# Designing a minibinder against a Lactobacillus MarR family regulator

An arginine projects from one helix of the target, a MarR family transcriptional regulator from Lactobacillus, near a lysine and several small polar side chains. A helical minibinder of 92 residues lies across this site. All structures here are computer models, and every binding outcome is a prediction from them, not a measurement.

Target sequence: MMDLGLRVKKINDLMAKRGNYELKKLGLTFSQFHSLVYLEKCAGQQAPLKQLEKHFEVAQTTMAGIVGRLEGKGYVRSHLAERDKRVKIVCLTDEGRQICASAKKGMHKLQEKVEQLYSRQELSQLEKYLDRLYELLAEENREACEEKR

Starting binder sequence: SPSNFAENDKEIRSLVKELYKILEEDEFEDENVIKRLSEIVDRVLELLKQGASSPVVQEFKYALEEIAEVDNPEVKEKGEKALEELRKYFGV

Here is the predicted structure of the unmutated complex.
Amino acid sequence: MMDLGLRVKKINDLMAKRGNYELKKLGLTFSQFHSLVYLEKCAGQQAPLKQLEKHFEVAQTTMAGIVGRLEGKGYVRSHLAERDKRVKIVCLTDEGRQICASAKKGMHKLQEKVEQLYSRQELSQLEKYLDRLYELLAEENREACEEKR
Amino acid sequence: SPSNFAENDKEIRSLVKELYKILEEDEFEDENVIKRLSEIVDRVLELLKQGASSPVVQEFKYALEEIAEVDNPEVKEKGEKALEELRKYFGV
């Protein structure tokens, strides 16, 4: 029997590959799309660059690179905070909102196909199984991180 | 060793920063630019094989995704092949 971790990795790899295919039609990378989704959920559809760095767990230069690519496409814009000129604020544009909505629509096609595999009850149970597994692994990793400190 | 990872992480992050600068300048008609990008990608892969932290591997993956988006067949192919190698070797 294939190990559970290997099954999850293979499924995740295939979902990512399909998702990247859908995003490629719109000229977006996976990191660009997730940055737009995050900004859309932030208050005022904007966030300090440092907040993005922390959320995505990447170095400043990497996050600035992703933001720079998004700025070049017109999906975000940046300005310095009035209260602190050392703080760069990244804001979602109207075009950014529109492309994010288009990308979400493309991604929903796969979700619809997955939902056709199962009854509503089966999907609910699958979600419960996955949630329980997630909680166990999140706790195990938090404990390992604390021990490493 | 942890100190070796720290040195490799620092060099990789510097190289990734240069990759983003190359992507921003978007001068892929110049063969020297393509050559430099290719050298950086190969060097980062080499450093990753020596050892690097998980966040740095992910940061390089993000840069490769951008490279694979470039509208230049040679650059796009380099990014795609490096992503495949990253997936096979590092499981990402």

Each mutant is made from, and compared with, the best binder so far, called the working design.

1. Does E66Q, in the binder's third helix, damage binding? It doesn't; predicted binding improves. Glu66 hydrogen-bonds to the target's Thr29 and Gln32 and forms a salt bridge with its Arg69. Glutamine gives up that bridge and bonds to the target's Ser31 and Gln32, while the binder's Glu65 gains bonds to Thr29 and the Ser31 backbone. An amide can both donate and accept hydrogen bonds, which may suit this polar patch. E66Q enters the working design.

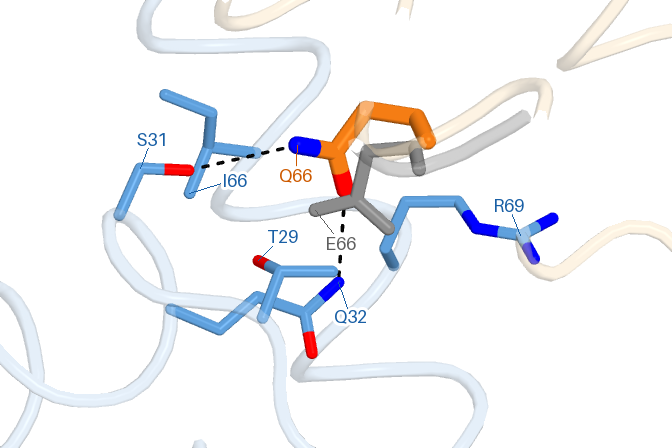
E66Q beside the target's Thr29, Ser31, Gln32 and Arg69, with the old side chain gray, the new one orange and target residues blue. Here and below, any dashes link polar atoms that lie close in one sampled model; a bond that most other predictions lack is treated as absent in the text.

2. Does the E69W mutant show enhanced affinity over the working design? No, predicted affinity is greatly diminished. The binder's Glu69, also in the third helix, forms salt bridges with the target's Arg69 and Lys73 and a hydrogen bond with its Gln32. With tryptophan, no reliable complex emerges. A bulky, uncharged ring probably cannot replace an acid between these basic residues.

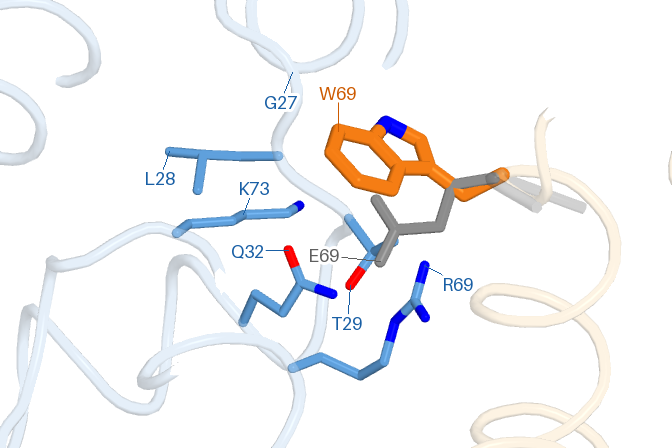
E69W, laid onto the earlier design's pose, near the target's Gln32, Arg69 and Lys73.

3. If the binder carried E65W, would binding get stronger? No, it is predicted to weaken sharply. The binder's Glu65 hydrogen-bonds to the target's Thr29 and to both the side chain and backbone of Ser31. The mutant's placement is uncertain, but tryptophan lacks the oxygens that accept such bonds and may also be too large.

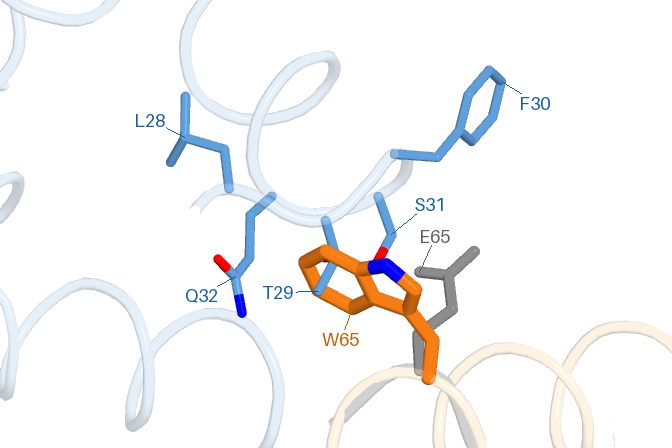
E65W, laid onto the earlier design's pose, near the target's Thr29, Phe30 and Ser31.

4. Is E69D harmful to binding? It isn't; modeled binding improves greatly. Aspartate keeps glutamate's links to the target's Gln32, Arg69 and Lys73. It also rests against Arg69 and hydrogen-bonds to it through the binder's backbone. Being one carbon shorter, it may let the helix approach more closely without losing the charge. E69D is carried forward.

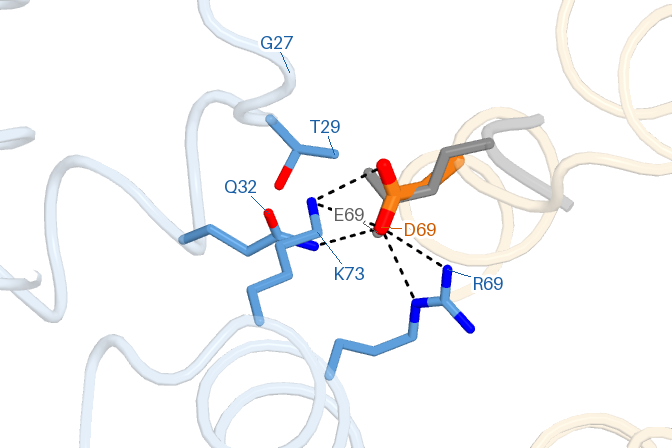
E69D among the target's Thr29, Gln32, Arg69 and Lys73.

5. Is affinity enhanced in the E59S mutant? No, the computed affinity falls steeply. Earlier in the third helix, the binder's Glu59 lies against the target's Val58 and hydrogen-bonds to its Thr62 and the backbone of its Ala59. Serine only grazes Ala59 and Thr62, and its short hydroxyl side chain seems unable to stand in for a carboxylate.

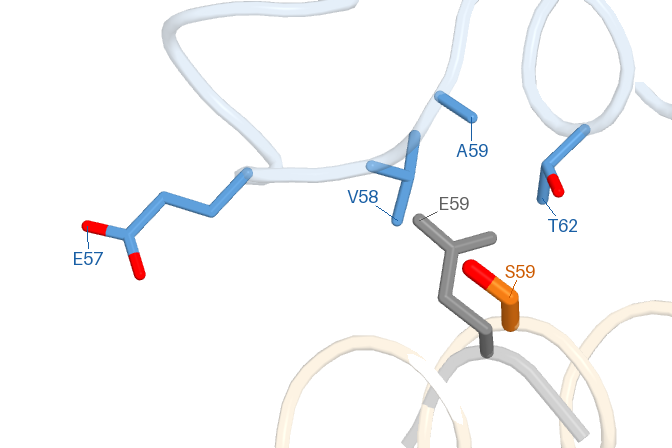
E59S facing the target's Val58, Ala59 and Thr62.

6. Would D69L make binding stronger? No, it is expected to become much weaker. Leucine resembles the binder's Asp69 in shape, but its side chain cannot form the salt bridges to the target's Arg69 and Lys73 or the bond to Gln32. The model finds no dependable arrangement, suggesting that a similar shape is not enough.

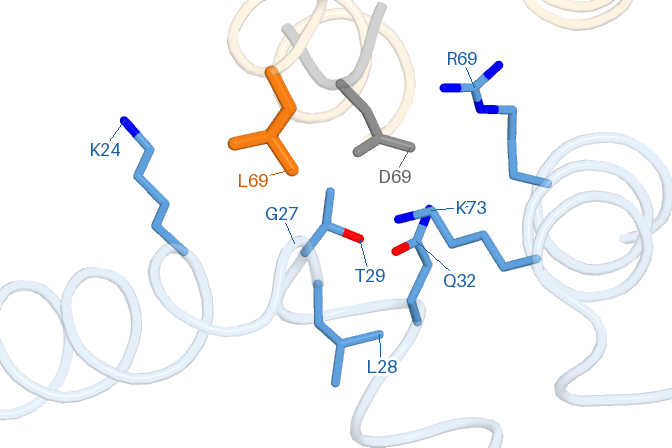
D69L with the target's Thr29, Gln32, Arg69 and Lys73.

7. Do Y20M, V44A and R87H together damage binding? They don't; predicted binding improves. In the first helix, flexible Met20 keeps tyrosine's contacts with the target's Thr61 and Thr62 but leaves its Gly65. In the fourth, His87 meets the target's Asp13, where arginine had no lasting contact. Position 44, in the second helix, has no steady partner either way. The binder's Glu65 also gains contact with the target's Phe30, while its Tyr62 loses the target's Thr62 and Ile66. No single mutation can be credited, and all three join the working design.

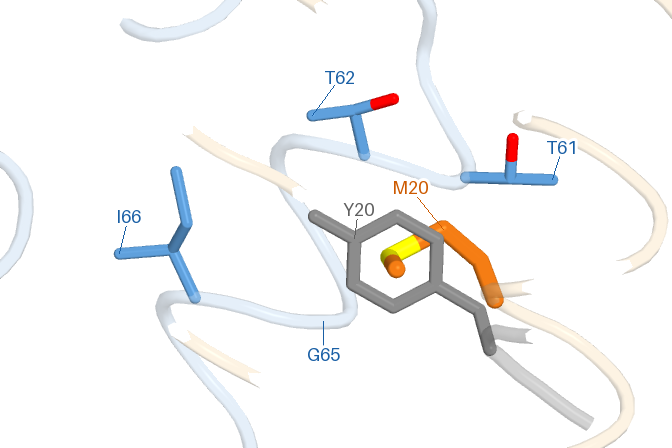
Y20M beside the target's Thr61, Thr62 and Gly65.

8. Does the mutant with S3E, Y62M and V70E show enhanced affinity? No, predicted affinity is comparable. The binder's Tyr62, in the third helix, lies on the target's Phe30, Ser31 and Val58; methionine trades Phe30 for Phe56 and Ile66. In a binder loop, Glu70 forms a salt bridge with the target's Arg69, which valine only brushed. The binder's Glu65 loses its bond to the target's Thr29, and position 3 makes no steady contact. Gains and losses may cancel, and the working design stands.

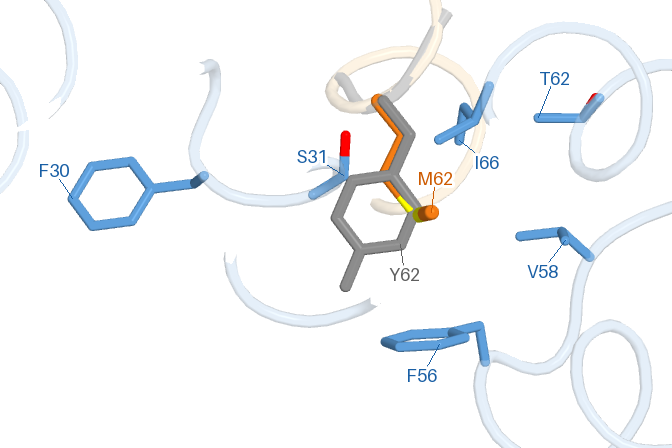
Y62M among the target's Phe30, Ser31, Phe56, Val58 and Ile66.

9. If the binder carried D69E, would it bind more strongly? No, modeled binding weakens. Glutamate retains the salt bridges to the target's Arg69 and Lys73, but the hydrogen bond from the binder's backbone to Arg69 disappears. This mirrors mutant 4 and suggests that length matters along with charge.

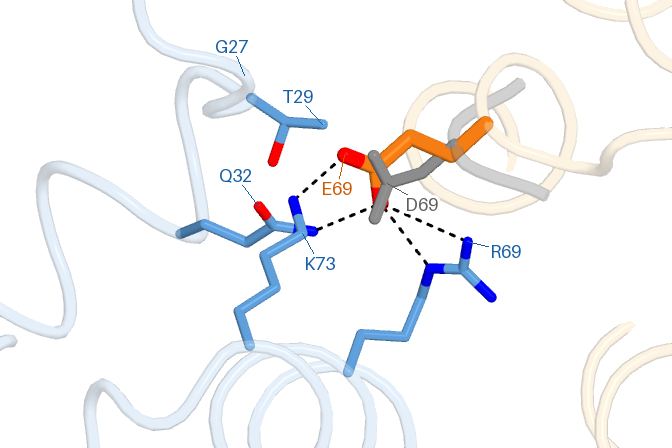
D69E near the target's Gln32, Arg69 and Lys73.

10. Does E59Y damage binding? It does; predicted binding suffers badly. Tyrosine still touches the target's Val58 but loses glutamate's hydrogen bonds to the target's Ala59 backbone and Thr62. A large side chain and a small one have now lost the same bonds, which points to the carboxylate as the useful feature.

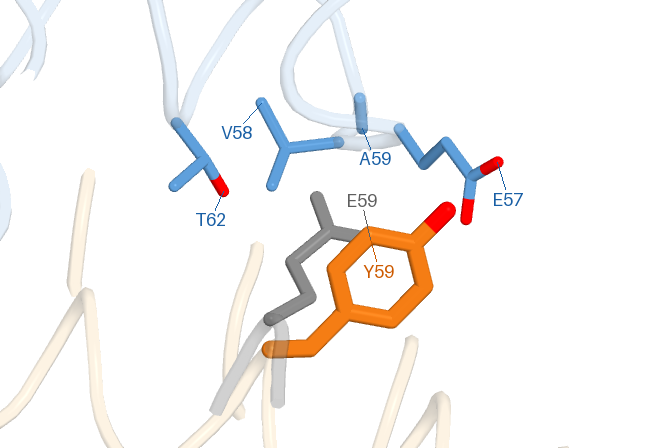
E59Y facing the target's Val58, Ala59 and Thr62.

11. Does the E74Q mutant have enhanced affinity? No, computed affinity is about the same. Neither side chain at this position in the binder's fourth helix steadily touches the target, so its charge appears to matter little. The mutation is not kept.

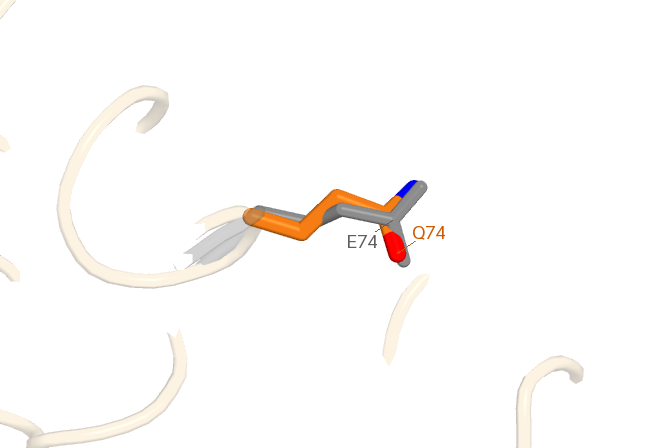
E74Q, with no target residue close enough to be drawn.

12. Would Y62M alone strengthen binding? No, binding is expected to stay about level. Methionine again leaves the target's Phe30 and reaches its Phe56 and Ile66, while the binder's Glu65 loses its Thr29 bond and Phe30 contact. This largely nonpolar patch seems to accept a flexible chain as readily as a ring. Tyr62 stays in the binder.

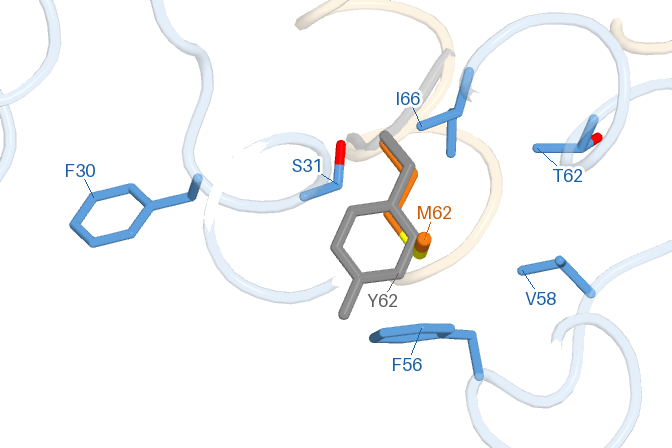
Y62M alone, against the target's Phe30, Phe56, Val58 and Ile66.

13. Do E25A, I34V and I67V harm binding? They don't; predicted binding is stable. These positions, in the binder's first, second and third helices respectively, have no steady target contact before or after, which may explain why smaller side chains are tolerated. None is adopted.

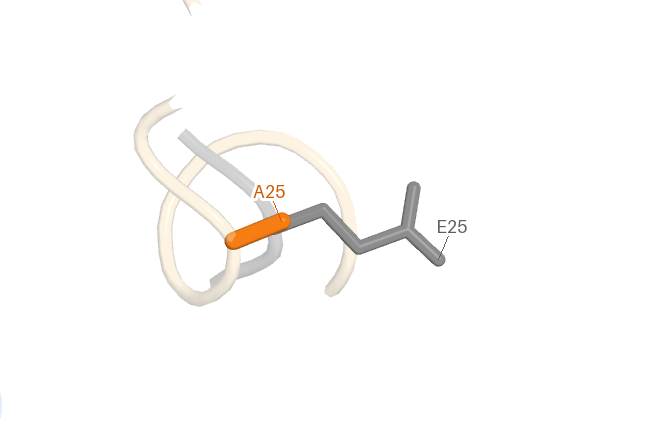
E25A, with no target residue near enough to appear.

14. Does the mutant combining K17D, E59D and Y62W show enhanced affinity? No, modeled affinity is comparable. In the first helix, Asp17 adds a hydrogen bond to the target's Thr61, which lysine merely touched. Asp59 preserves the bonds to the target's Ala59 backbone and Thr62, consistent with a need for an acid there. Trp62 keeps tyrosine's partners and adds the target's Phe56 and Ile66, while the binder's His87 leaves the target's Asp13. The added contacts bring no net gain, so the working design is unchanged.

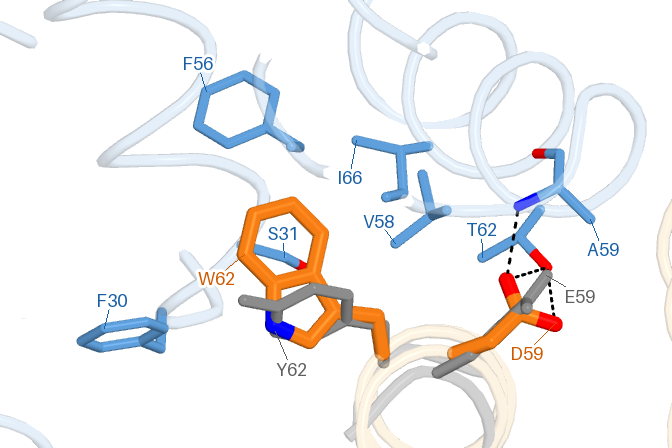
Y62W and E59D with the target's Phe30, Phe56, Val58, Ala59 and Thr62.

15. If the binder carried K17V, D69S and V70A, would binding get stronger? No, it is predicted to weaken drastically. Beforehand, the binder's Lys17 touches the target's Thr61, its Asp69 pairs with Arg69 and Lys73, and its Val70 skims Arg69. The mutant has no trustworthy docked position. Losing the acid is the likeliest cause, given mutants 2 and 6, though the other mutations may contribute.

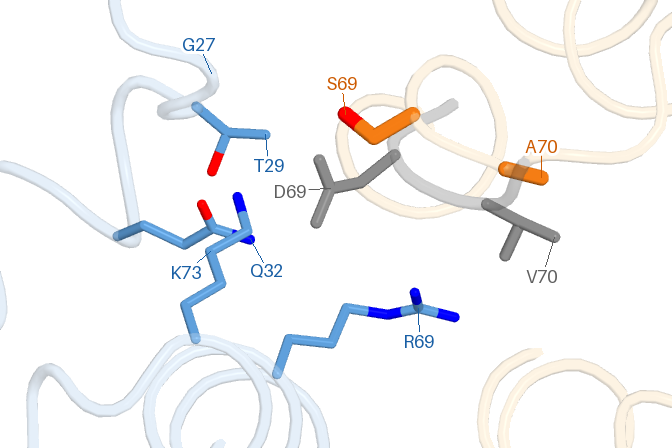
D69S and V70A near the target's Gln32, Arg69 and Lys73.

The best design overall is mutant 7, which carries Y20M, V44A, E66Q, E69D and R87H. Its interface is modeled with confidence, and it is predicted to bind far better than the starting binder.

Final binder sequence: SPSNFAENDKEIRSLVKELMKILEEDEFEDENVIKRLSEIVDRALELLKQGASSPVVQEFKYALEQIADVDNPEVKEKGEKALEELHKYFGV

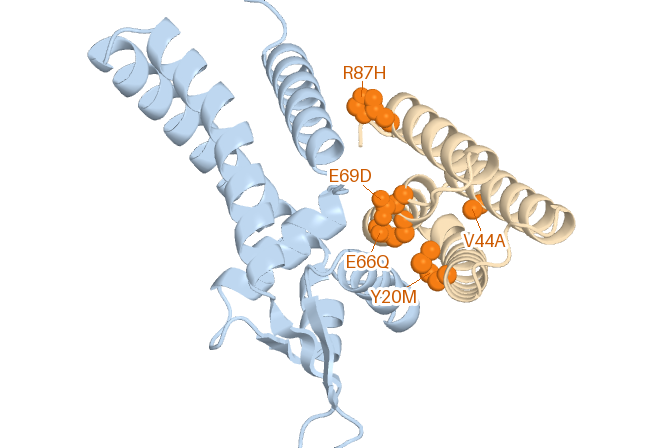
The final complex, with the target pale blue, the binder pale orange and side chains that differ from the start as orange spheres.

The predictions favor a row of polar side chains on the binder's third helix. Position 69 needs an acid, preferably aspartate, to meet the target's Arg69, Lys73 and Gln32. Position 59 also wants an acid, to bond with the target's Ala59 backbone and Thr62; glutamate serves, and aspartate is tolerated in the one combination tried. Glutamate at 65 and glutamine at 66 suit the target's Thr29, Ser31 and Gln32.

Binder position 62 is more forgiving, accepting tyrosine, methionine or, alongside other mutations, tryptophan. Met20 and His87 add outlying contacts, though their individual value is untested. The models argue against replacing the acids at 59, 65 or 69 with bulky or uncharged side chains, and against assuming that an extra contact will strengthen binding.